# A nanobody against a MerR family regulator

The target was a transcriptional regulator of the MerR family from Bacillales, possibly a single domain of that protein. The site was mostly helical, with exposed hydrophobic side chains among charged ones and a few loop residues alongside.

Target sequence: MKTIREVAAKFDVSTRTIRYYEELGLISSNRSEGNHRLYTKKECAKLKLIFRGKRYGFSLEEIKEMVLLFDYDRTGMAQLERTITYGNQRIQQIDQAIEELLEMKEELLSLKKSFSERLEKLVEERDRHE

Starting nanobody: EVQLVESGGGLVQAGESLRLSCAASGSIISKGFAGWYRQPPGKQREGVAAIGSLGFIYYAESVKGRFAISKANAKNTVYLQMNSLRPEDTAVYYCKVVGRARAYWGQGTQVTVSS

The two are predicted to dock like this:
């Protein structure tokens, strides 16, 4: 079992962040003889899932569901099935964002060409009247 | 302060049905993760059925096909219909709701299934 400070250090977050997920009901702690919060290996695995999910852009609600499913299926299969479902949705969102950025880039390139041609004409007119 | 109150427990014979209710004093059911847990005698608490905040429904393998979870948002209530009950379903059943900022637990309702 690990203390809150050891867990926070392991995941490079504040102890306040660990307490936040405990308040949300996603993890729980035991108490030592010295009344310090202790976290089991199971709870550390839940935290790993939380922080990995945040890195990949899953919403808090998706992360909650994935973590809480461990309470219903100890094999982890339900968690994996839900992660794949939300992962596919996230990939689709990323694909759409890439398409939108490519469209924006093409619009800017077209505008750049148009403005460059206009500038060239203005410079040519200035030089002719010299 | 939001509170969860379970009801509908009792003593029944194997093969019979019960319907548990979990009523919330505030509007937390519609958007929260709502689930039923149970603690059999001498064992650790385990998940039974859940409705995720995004609408997915999950059942533990041991109750799949016999139990049905549902919710009534207008009544701020989540239900657990328990059919074809077995003695191994004997436990204290708890309702849990994971809302936006915190989790809520009910006090529990006893279900006892005799052979």
């Amino acid at each position: 079992m690990k203390t809150i400070r050891e867990v926070a250090a392991k995941f490079d977050v504040s102890t306040r962040t660990i307490r936040y997920y405990e308040e949300l009901g996603l993890i729980s702690s035991n108490r030592s003889e010295g009344n310090h919060r202790l976290y089991t290996k199971k709870e550390c695995a839940k935290l790993k899932l939380i922080f990995r999910g945040k890195r990949y852009g899953f919403s808090l609600e998706e992360i909650k569901e994935m973590v809480l499913l461990f309470d219903y299926d100890r094999t982890g299969m339900a968690q994996l099935e839900r992660t794949i479902t939300y992962g596919n949705q996230r990939i689709q969102q990323i694909d759409q964002a890439i398409e939108e950025l490519l469209e924006m880039k093409e619009e800017l390139l077209s505008l750049k060409k148009s403005f460059s041609e206009r500038l060239e004409k203005l410079v040519e007119e200035r030089d002719r009247h010299e | 302060e939001v509170q969860l109150v379970e009801s509908g427990g009792g003593l029944v014979q194997a093969g019979e049905s019960l319907r548990l209710s979990c009523a919330a004093s505030g509007s937390i059911i519609s958007k929260g993760f709502a689930g039923w847990y149970r603690q059999p005698p001498g064992k650790q608490r385990e998940g039974v059925a859940a409705i995720g905040s995004l609408g997915f429904i999950y059942y533990a393998e041991s109750v799949k096909g016999r139990f049905a979870i549902s919710k009534a948002n207008a009544k701020n209530t989540v239900y657990l219909q328990m059919n074809s009950l077995r003695p191994e379903d004997t436990a204290v059943y708890y309702c849990k709701v994971v809302g936006r900022a915190r989790a809520y637990w009910g006090q529990g309702t006893q279900v006892t299934v005799s052979s």

Both chains are numbered sequentially, without an antibody numbering scheme, and every substitution was in the nanobody. Nothing was measured in the laboratory: all structures and binding effects were computed. Each mutant was made from the running best and compared with it.

## The aromatic contacts and CDR3

The first mutant changed tyrosine 58 to tryptophan and arginine 102 to glycine. In CDR2, Tyr58 had rested on the target's Leu69, Tyr72, Asp73 and Ala78, while Arg102 in CDR3 grazed target Glu23 and Leu24. The pair was expected to enhance affinity and became the running best. Both positions kept their partners, and the nanobody's Phe33 and Phe56 gained contact with target Leu69, although two framework hydrogen bonds to target Asp71 were lost. The larger ring may have covered its patch better, but neither substitution could be credited alone.

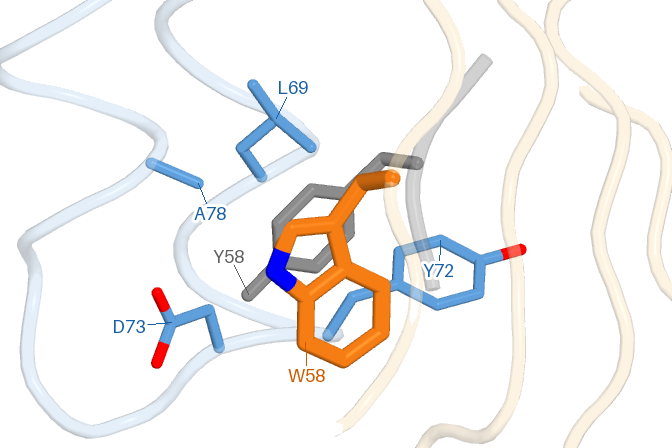
Tyrosine 58 to tryptophan, with the old side chain gray, the new one orange, and target Leu69, Tyr72, Asp73 and Ala78 blue. Only one of the repeated predictions is pictured each time, with dashes for its possible hydrogen bonds; some don't hold up in repeat predictions, and the text doesn't count them.

Changing glycine 102 to valine altered a residue that still only brushed target Glu23 and Leu24. By the model, this mutant was far less likely to bind, and it could not be placed reliably. Since arginine had been accommodated, valine's branching near the backbone was a likelier cause than size.

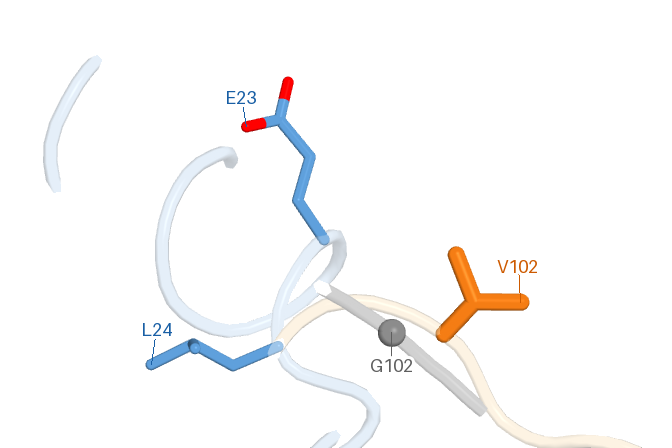
Glycine 102 to valine, beside target Glu23 and Leu24.

Next, phenylalanine 56 to asparagine was combined with alanine 101 to glycine. Phe56 in CDR2 had lain against target Leu69 and Arg82; Ala101 in CDR3 scarcely reached target Glu23. Affinity was expected to fall, and the binding position became uncertain. Lost hydrophobic contact at 56 was plausible, though the glycine may have contributed.

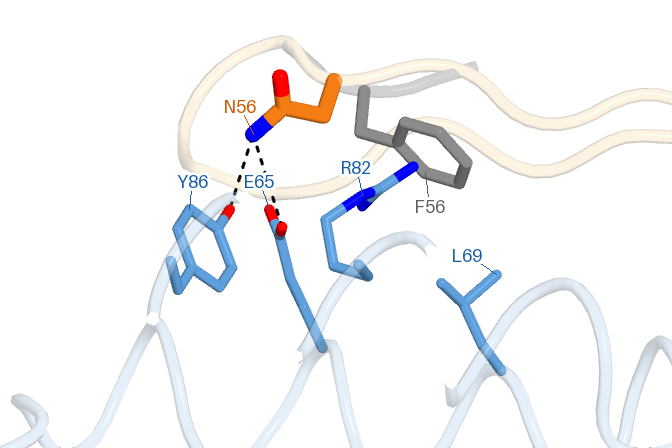
Phenylalanine 56 to asparagine, with target Glu65, Leu69, Arg82 and Tyr86.

In CDR1, phenylalanine 33 to leucine replaced a ring lying across target Glu65, Leu68, Leu69 and Tyr72. The model judged binding less likely and gave no dependable arrangement. Leucine, although hydrophobic, probably lacked the broad, flat face that spanned these residues.

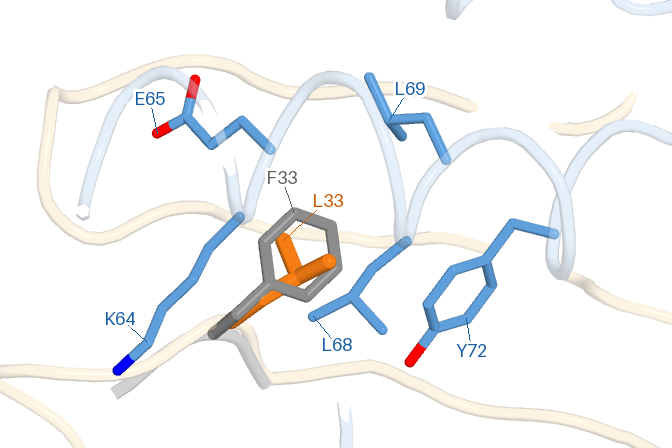
Phenylalanine 33 to leucine, with target Lys64, Glu65, Leu68, Leu69 and Tyr72.

Glycine 52 to valine and leucine 54 to histidine came together in CDR2. Gly52 had skimmed target Glu65, while Leu54 contacted target Glu61, Glu62, Glu65 and Tyr86 and hydrogen-bonded to Glu65 through its backbone. A large loss of affinity was expected, with no trustworthy docking. Crowding by valine or poorer packing by histidine could have been responsible.

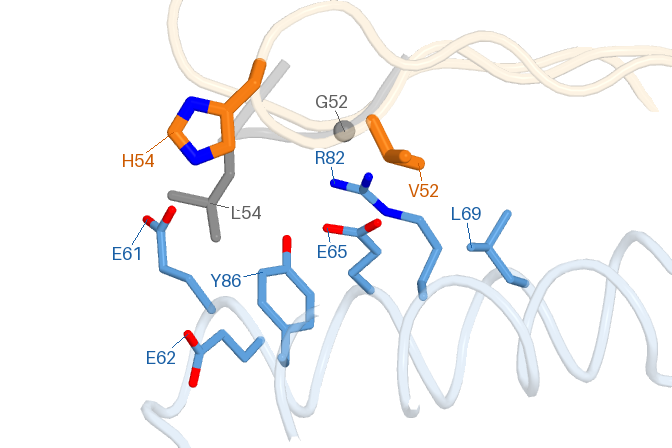
Glycine 52 to valine and leucine 54 to histidine, with target Glu61, Glu62, Glu65, Leu69, Arg82 and Tyr86.

Glycine 99 to tryptophan affected a CDR3 residue whose backbone hydrogen-bonded to target Lys64. This was expected to reduce affinity. The bond disappeared and Trp99 found no lasting partner, suggesting that its bulk had shifted the loop.

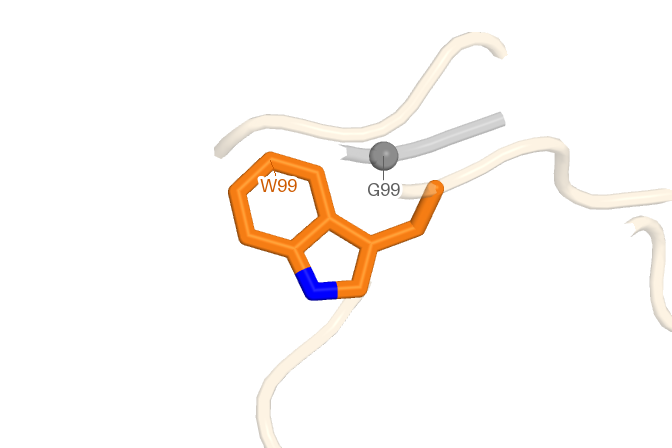
Glycine 99 to tryptophan, with no target residue near enough to draw.

Another mutant paired glycine 99 to tyrosine with glycine 102 to valine, altering the residues next to target Lys64 and target Glu23 and Leu24, respectively. Binding was much less likely, by the model, and the complex was poorly defined. Val102 alone had caused a large predicted loss, so the tyrosine's effect remained unknown.

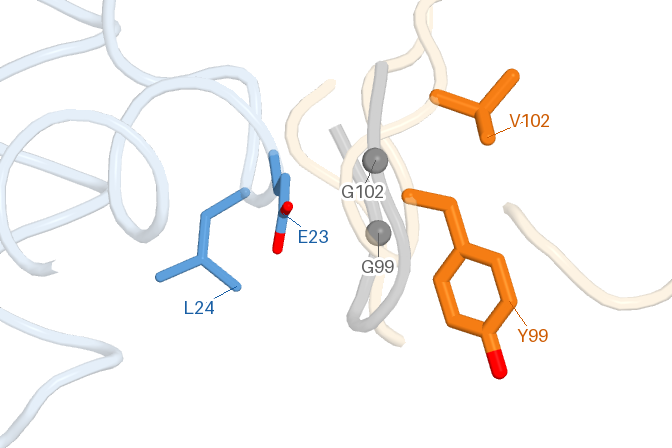
Glycine 99 to tyrosine and glycine 102 to valine, with target Glu23 and Leu24.

## CDR1 and the CDR2 rings

Alanine 34 to tryptophan enlarged a CDR1 residue in marginal contact with target Tyr72. Expected affinity was essentially unchanged, and the running best stayed. Trp34 was just as marginal, probably because it pointed away from the site, though the nanobody's Lys31 gained contact with target Glu61.

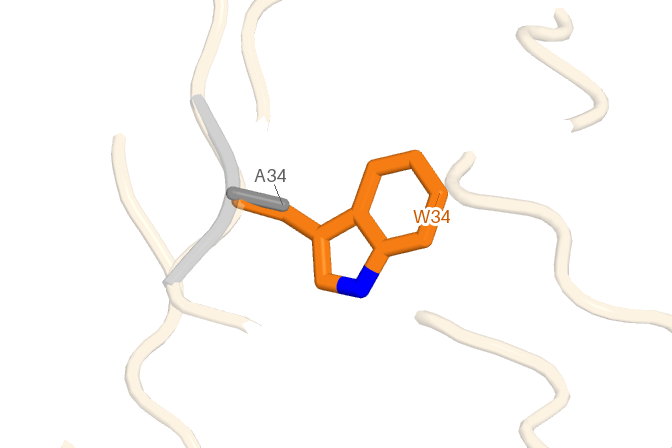
Alanine 34 to tryptophan, with no target residue within drawing range.

Isoleucine 29 to phenylalanine accompanied tryptophan 58 to tyrosine. Ile29 in CDR1 had no persistent target contact, whereas Trp58 covered target Leu69, Tyr72, Asp73 and Ala78. The pair was expected to reduce affinity sharply and yielded no reliable complex. Tyr58 had docked in the starting design, so Phe29 may have added to the loss by disturbing CDR1.

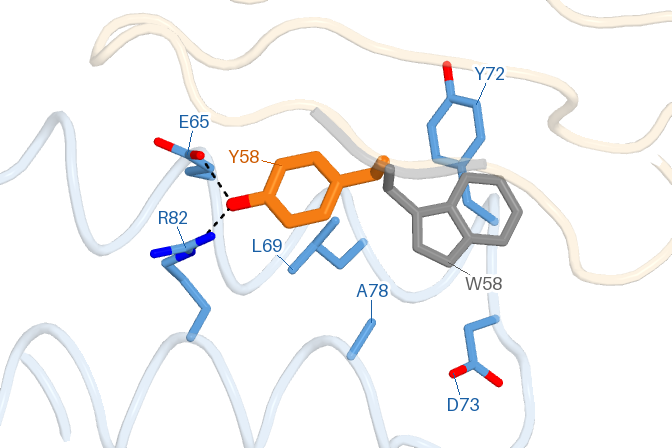
Tryptophan 58 to tyrosine, with target Glu65, Leu69, Tyr72, Asp73, Ala78 and Arg82.

With phenylalanine 56 to methionine, the ring against target Leu69 and Arg82 gave way to a flexible chain. The model found binding about as likely as before, and the substitution was not kept. Met56 retained both partners, implying that a sizeable hydrophobic group sufficed here.

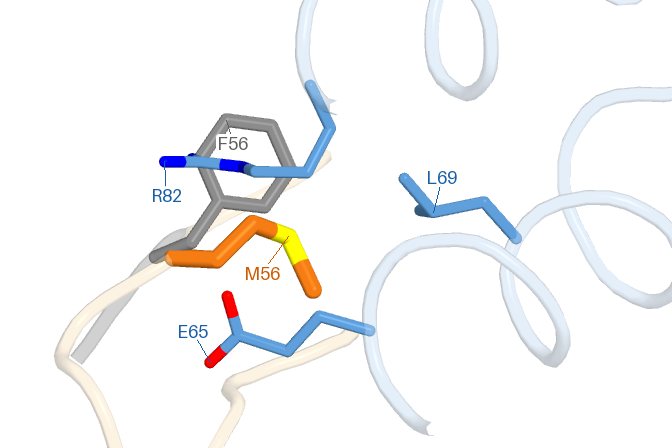
Phenylalanine 56 to methionine, with target Glu65, Leu69 and Arg82.

## The rim of the site

Arginine 100 to glycine removed a CDR3 side chain that had lightly touched target Leu24 and Lys64. This was expected to enhance affinity, and the mutant became the running best. Gly100 merely brushed Leu24. Removing a positive charge near the lysine, or freeing the loop, may have helped.

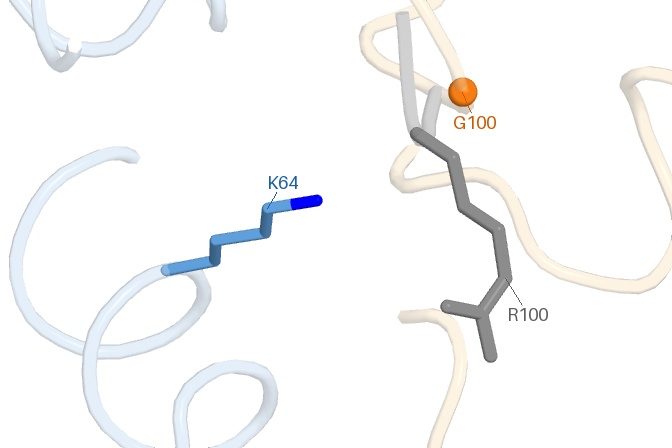
Arginine 100 to glycine, beside target Lys64.

Further along, alanine 103 to glycine trimmed a residue that grazed target Gly25. Binding became less likely, according to the model. Gly103 made faint contact with target Glu23, Leu24 and Gly25, which did not explain the decline.

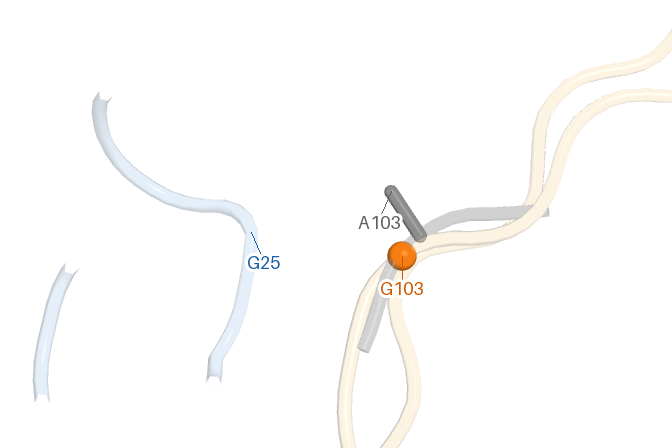
Alanine 103 to glycine, beside target Gly25.

Leucine 54 to asparagine was tried with phenylalanine 56 to arginine. Leu54 had met target Glu61, Glu62 and Tyr86, and Phe56 target Leu69 and Arg82. Expected affinity dropped steeply, and no clear binding mode emerged. Two hydrophobic groups had gone, and Arg56 may have been repelled by the target's Arg82, but these effects could not be separated.

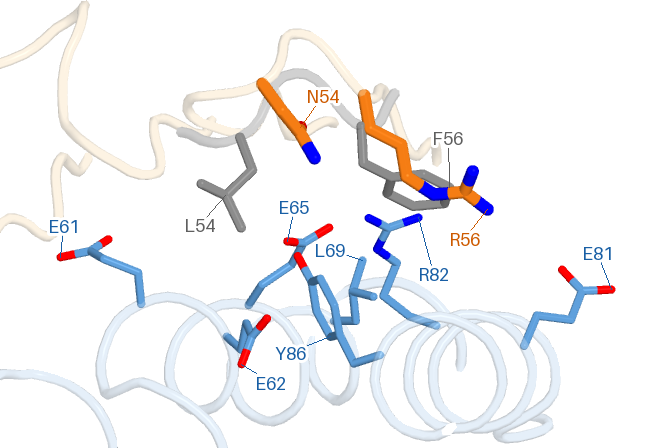
Leucine 54 to asparagine and phenylalanine 56 to arginine, with target Glu61, Glu62, Glu65, Leu69, Glu81, Arg82 and Tyr86.

In CDR1, lysine 31 to histidine replaced a residue just within reach of target Glu61. The predicted likelihood of binding hardly moved, and the lysine was retained. His31 touched Glu61 equally lightly, consistent with a peripheral role.

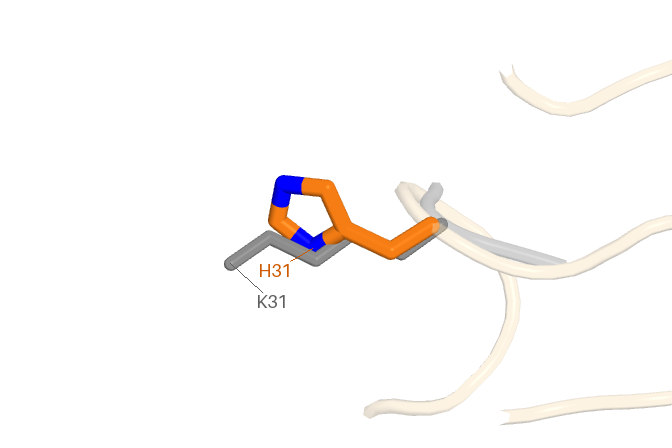
Lysine 31 to histidine, with no target residue close enough to show.

## The hydrophobic center

Tryptophan 58 to threonine shrank the side chain covering target Leu69, Tyr72, Asp73 and Ala78. The model made this mutant far less likely to bind and could not position it with confidence. Threonine was presumably too short to span a patch that both aromatic residues had reached.

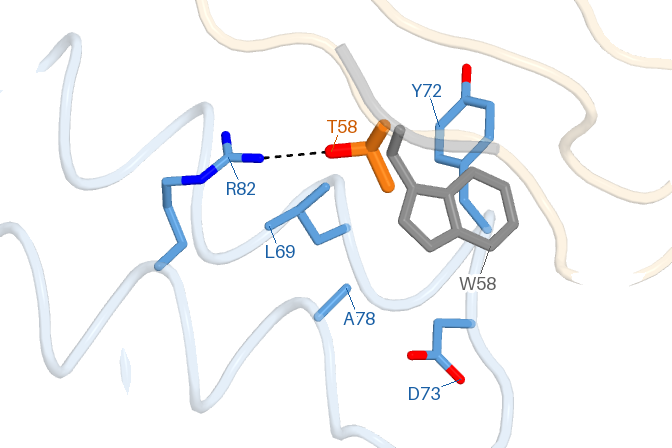
Tryptophan 58 to threonine, with target Leu69, Tyr72, Asp73, Ala78 and Arg82.

Alanine 50 to phenylalanine enlarged a CDR2 residue whose only partner was target Tyr72. Affinity was expected to rise, making this the running best. Phe50 reached target Glu65 and Leu69 as well as Tyr72, apparently filling spare room. The nanobody's Phe33 exchanged its contacts with target Leu69 and Tyr72 for Glu61 and Lys64, and its Leu54 lost contact with Glu61.

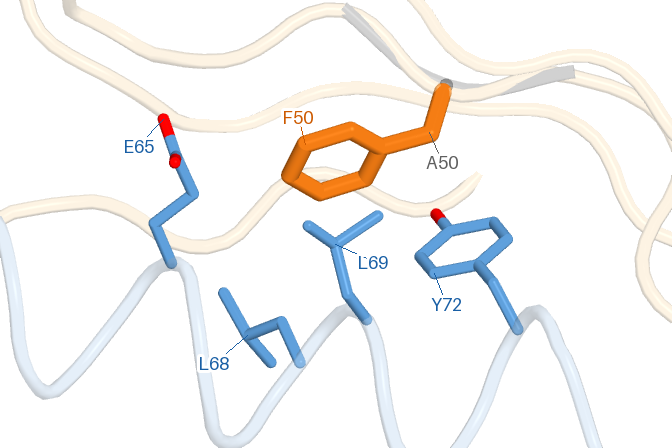
Alanine 50 to phenylalanine, with target Glu65, Leu68, Leu69 and Tyr72.

Phenylalanine 33 to lysine then replaced the ring lying on target Glu61, Lys64, Glu65 and Leu68. It was expected to reduce affinity greatly, and its placement was unresolved. The nearby glutamates apparently could not compensate for the lost ring or for a positive charge beside target Lys64.

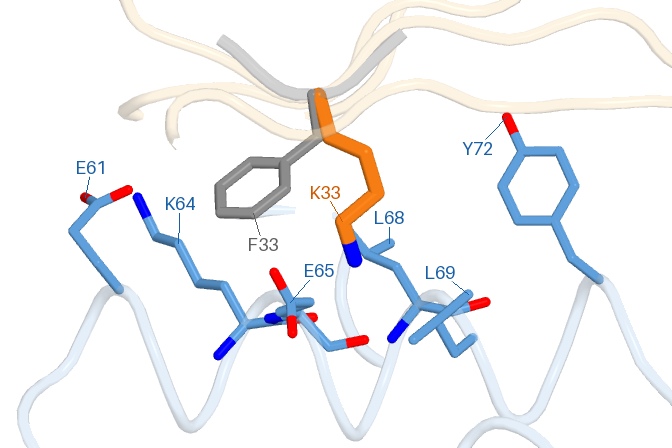
Phenylalanine 33 to lysine, overlaid on the earlier design's pose, with target Glu61, Lys64, Glu65, Leu68, Leu69 and Tyr72.

Phenylalanine 33 to tyrosine added a hydroxyl to that same ring. By the model, binding was far less likely. Yet Tyr33 hydrogen-bonded to both the backbone and side chain of target Glu61 and kept the other three partners, while the nanobody's Phe50 gained target Leu68. These contacts did not explain the loss, although stripping water from the hydroxyl may have been costly.

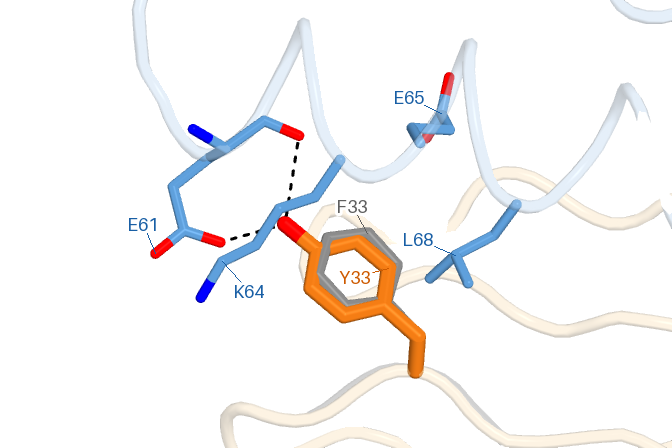
Phenylalanine 33 to tyrosine, with target Glu61, Lys64, Glu65 and Leu68.

## The whole interface

The best design overall carried Phe50, Trp58, Gly100 and Gly102. It was predicted to be far more likely to bind than the starting nanobody, with a moderately confident interface.

Final nanobody: EVQLVESGGGLVQAGESLRLSCAASGSIISKGFAGWYRQPPGKQREGVAFIGSLGFIWYAESVKGRFAISKANAKNTVYLQMNSLRPEDTAVYYCKVVGGAGAYWGQGTQVTVSS

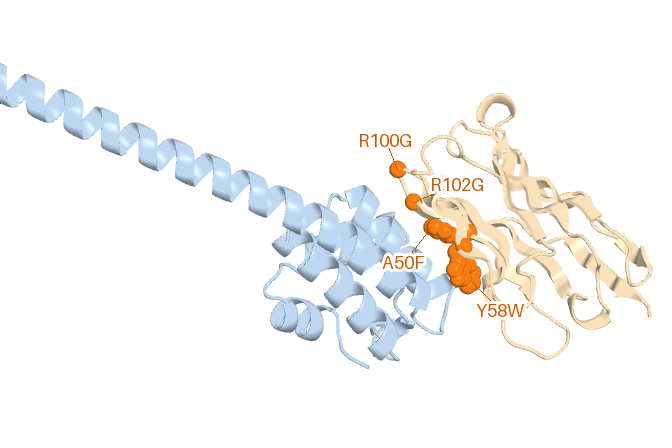
The final complex, with the target pale blue, the nanobody pale orange and the side chains that differ from the start as orange spheres.

The predictions favored a cluster of hydrophobic rings over the target's Leu68, Leu69 and Tyr72. Nanobody position 33 preferred phenylalanine to leucine, lysine or tyrosine, position 50 preferred phenylalanine to alanine, and position 58 was suited to a large aromatic residue. Position 56 accepted phenylalanine or methionine against target Leu69 and Arg82. Around this cluster, the nanobody's Tyr37 and Val98 lay against target Tyr72 and Leu68, its Ser53 hydrogen-bonded to target Glu61, and its Gly35 and Arg45 backbones bonded to target Tyr72 and Arg74.

In CDR3, the predictions favored glycine at 99, 100 and 102 but alanine at 103, while nanobody positions 31 and 34 tolerated the changes tried. They argued against shrinking the central rings, introducing tryptophan at 99 or valine at 102, and trading the phenylalanine at 33 for extra hydrogen bonds. Polar replacements at 54 and 56 were also disfavored, although these were tested only alongside other substitutions.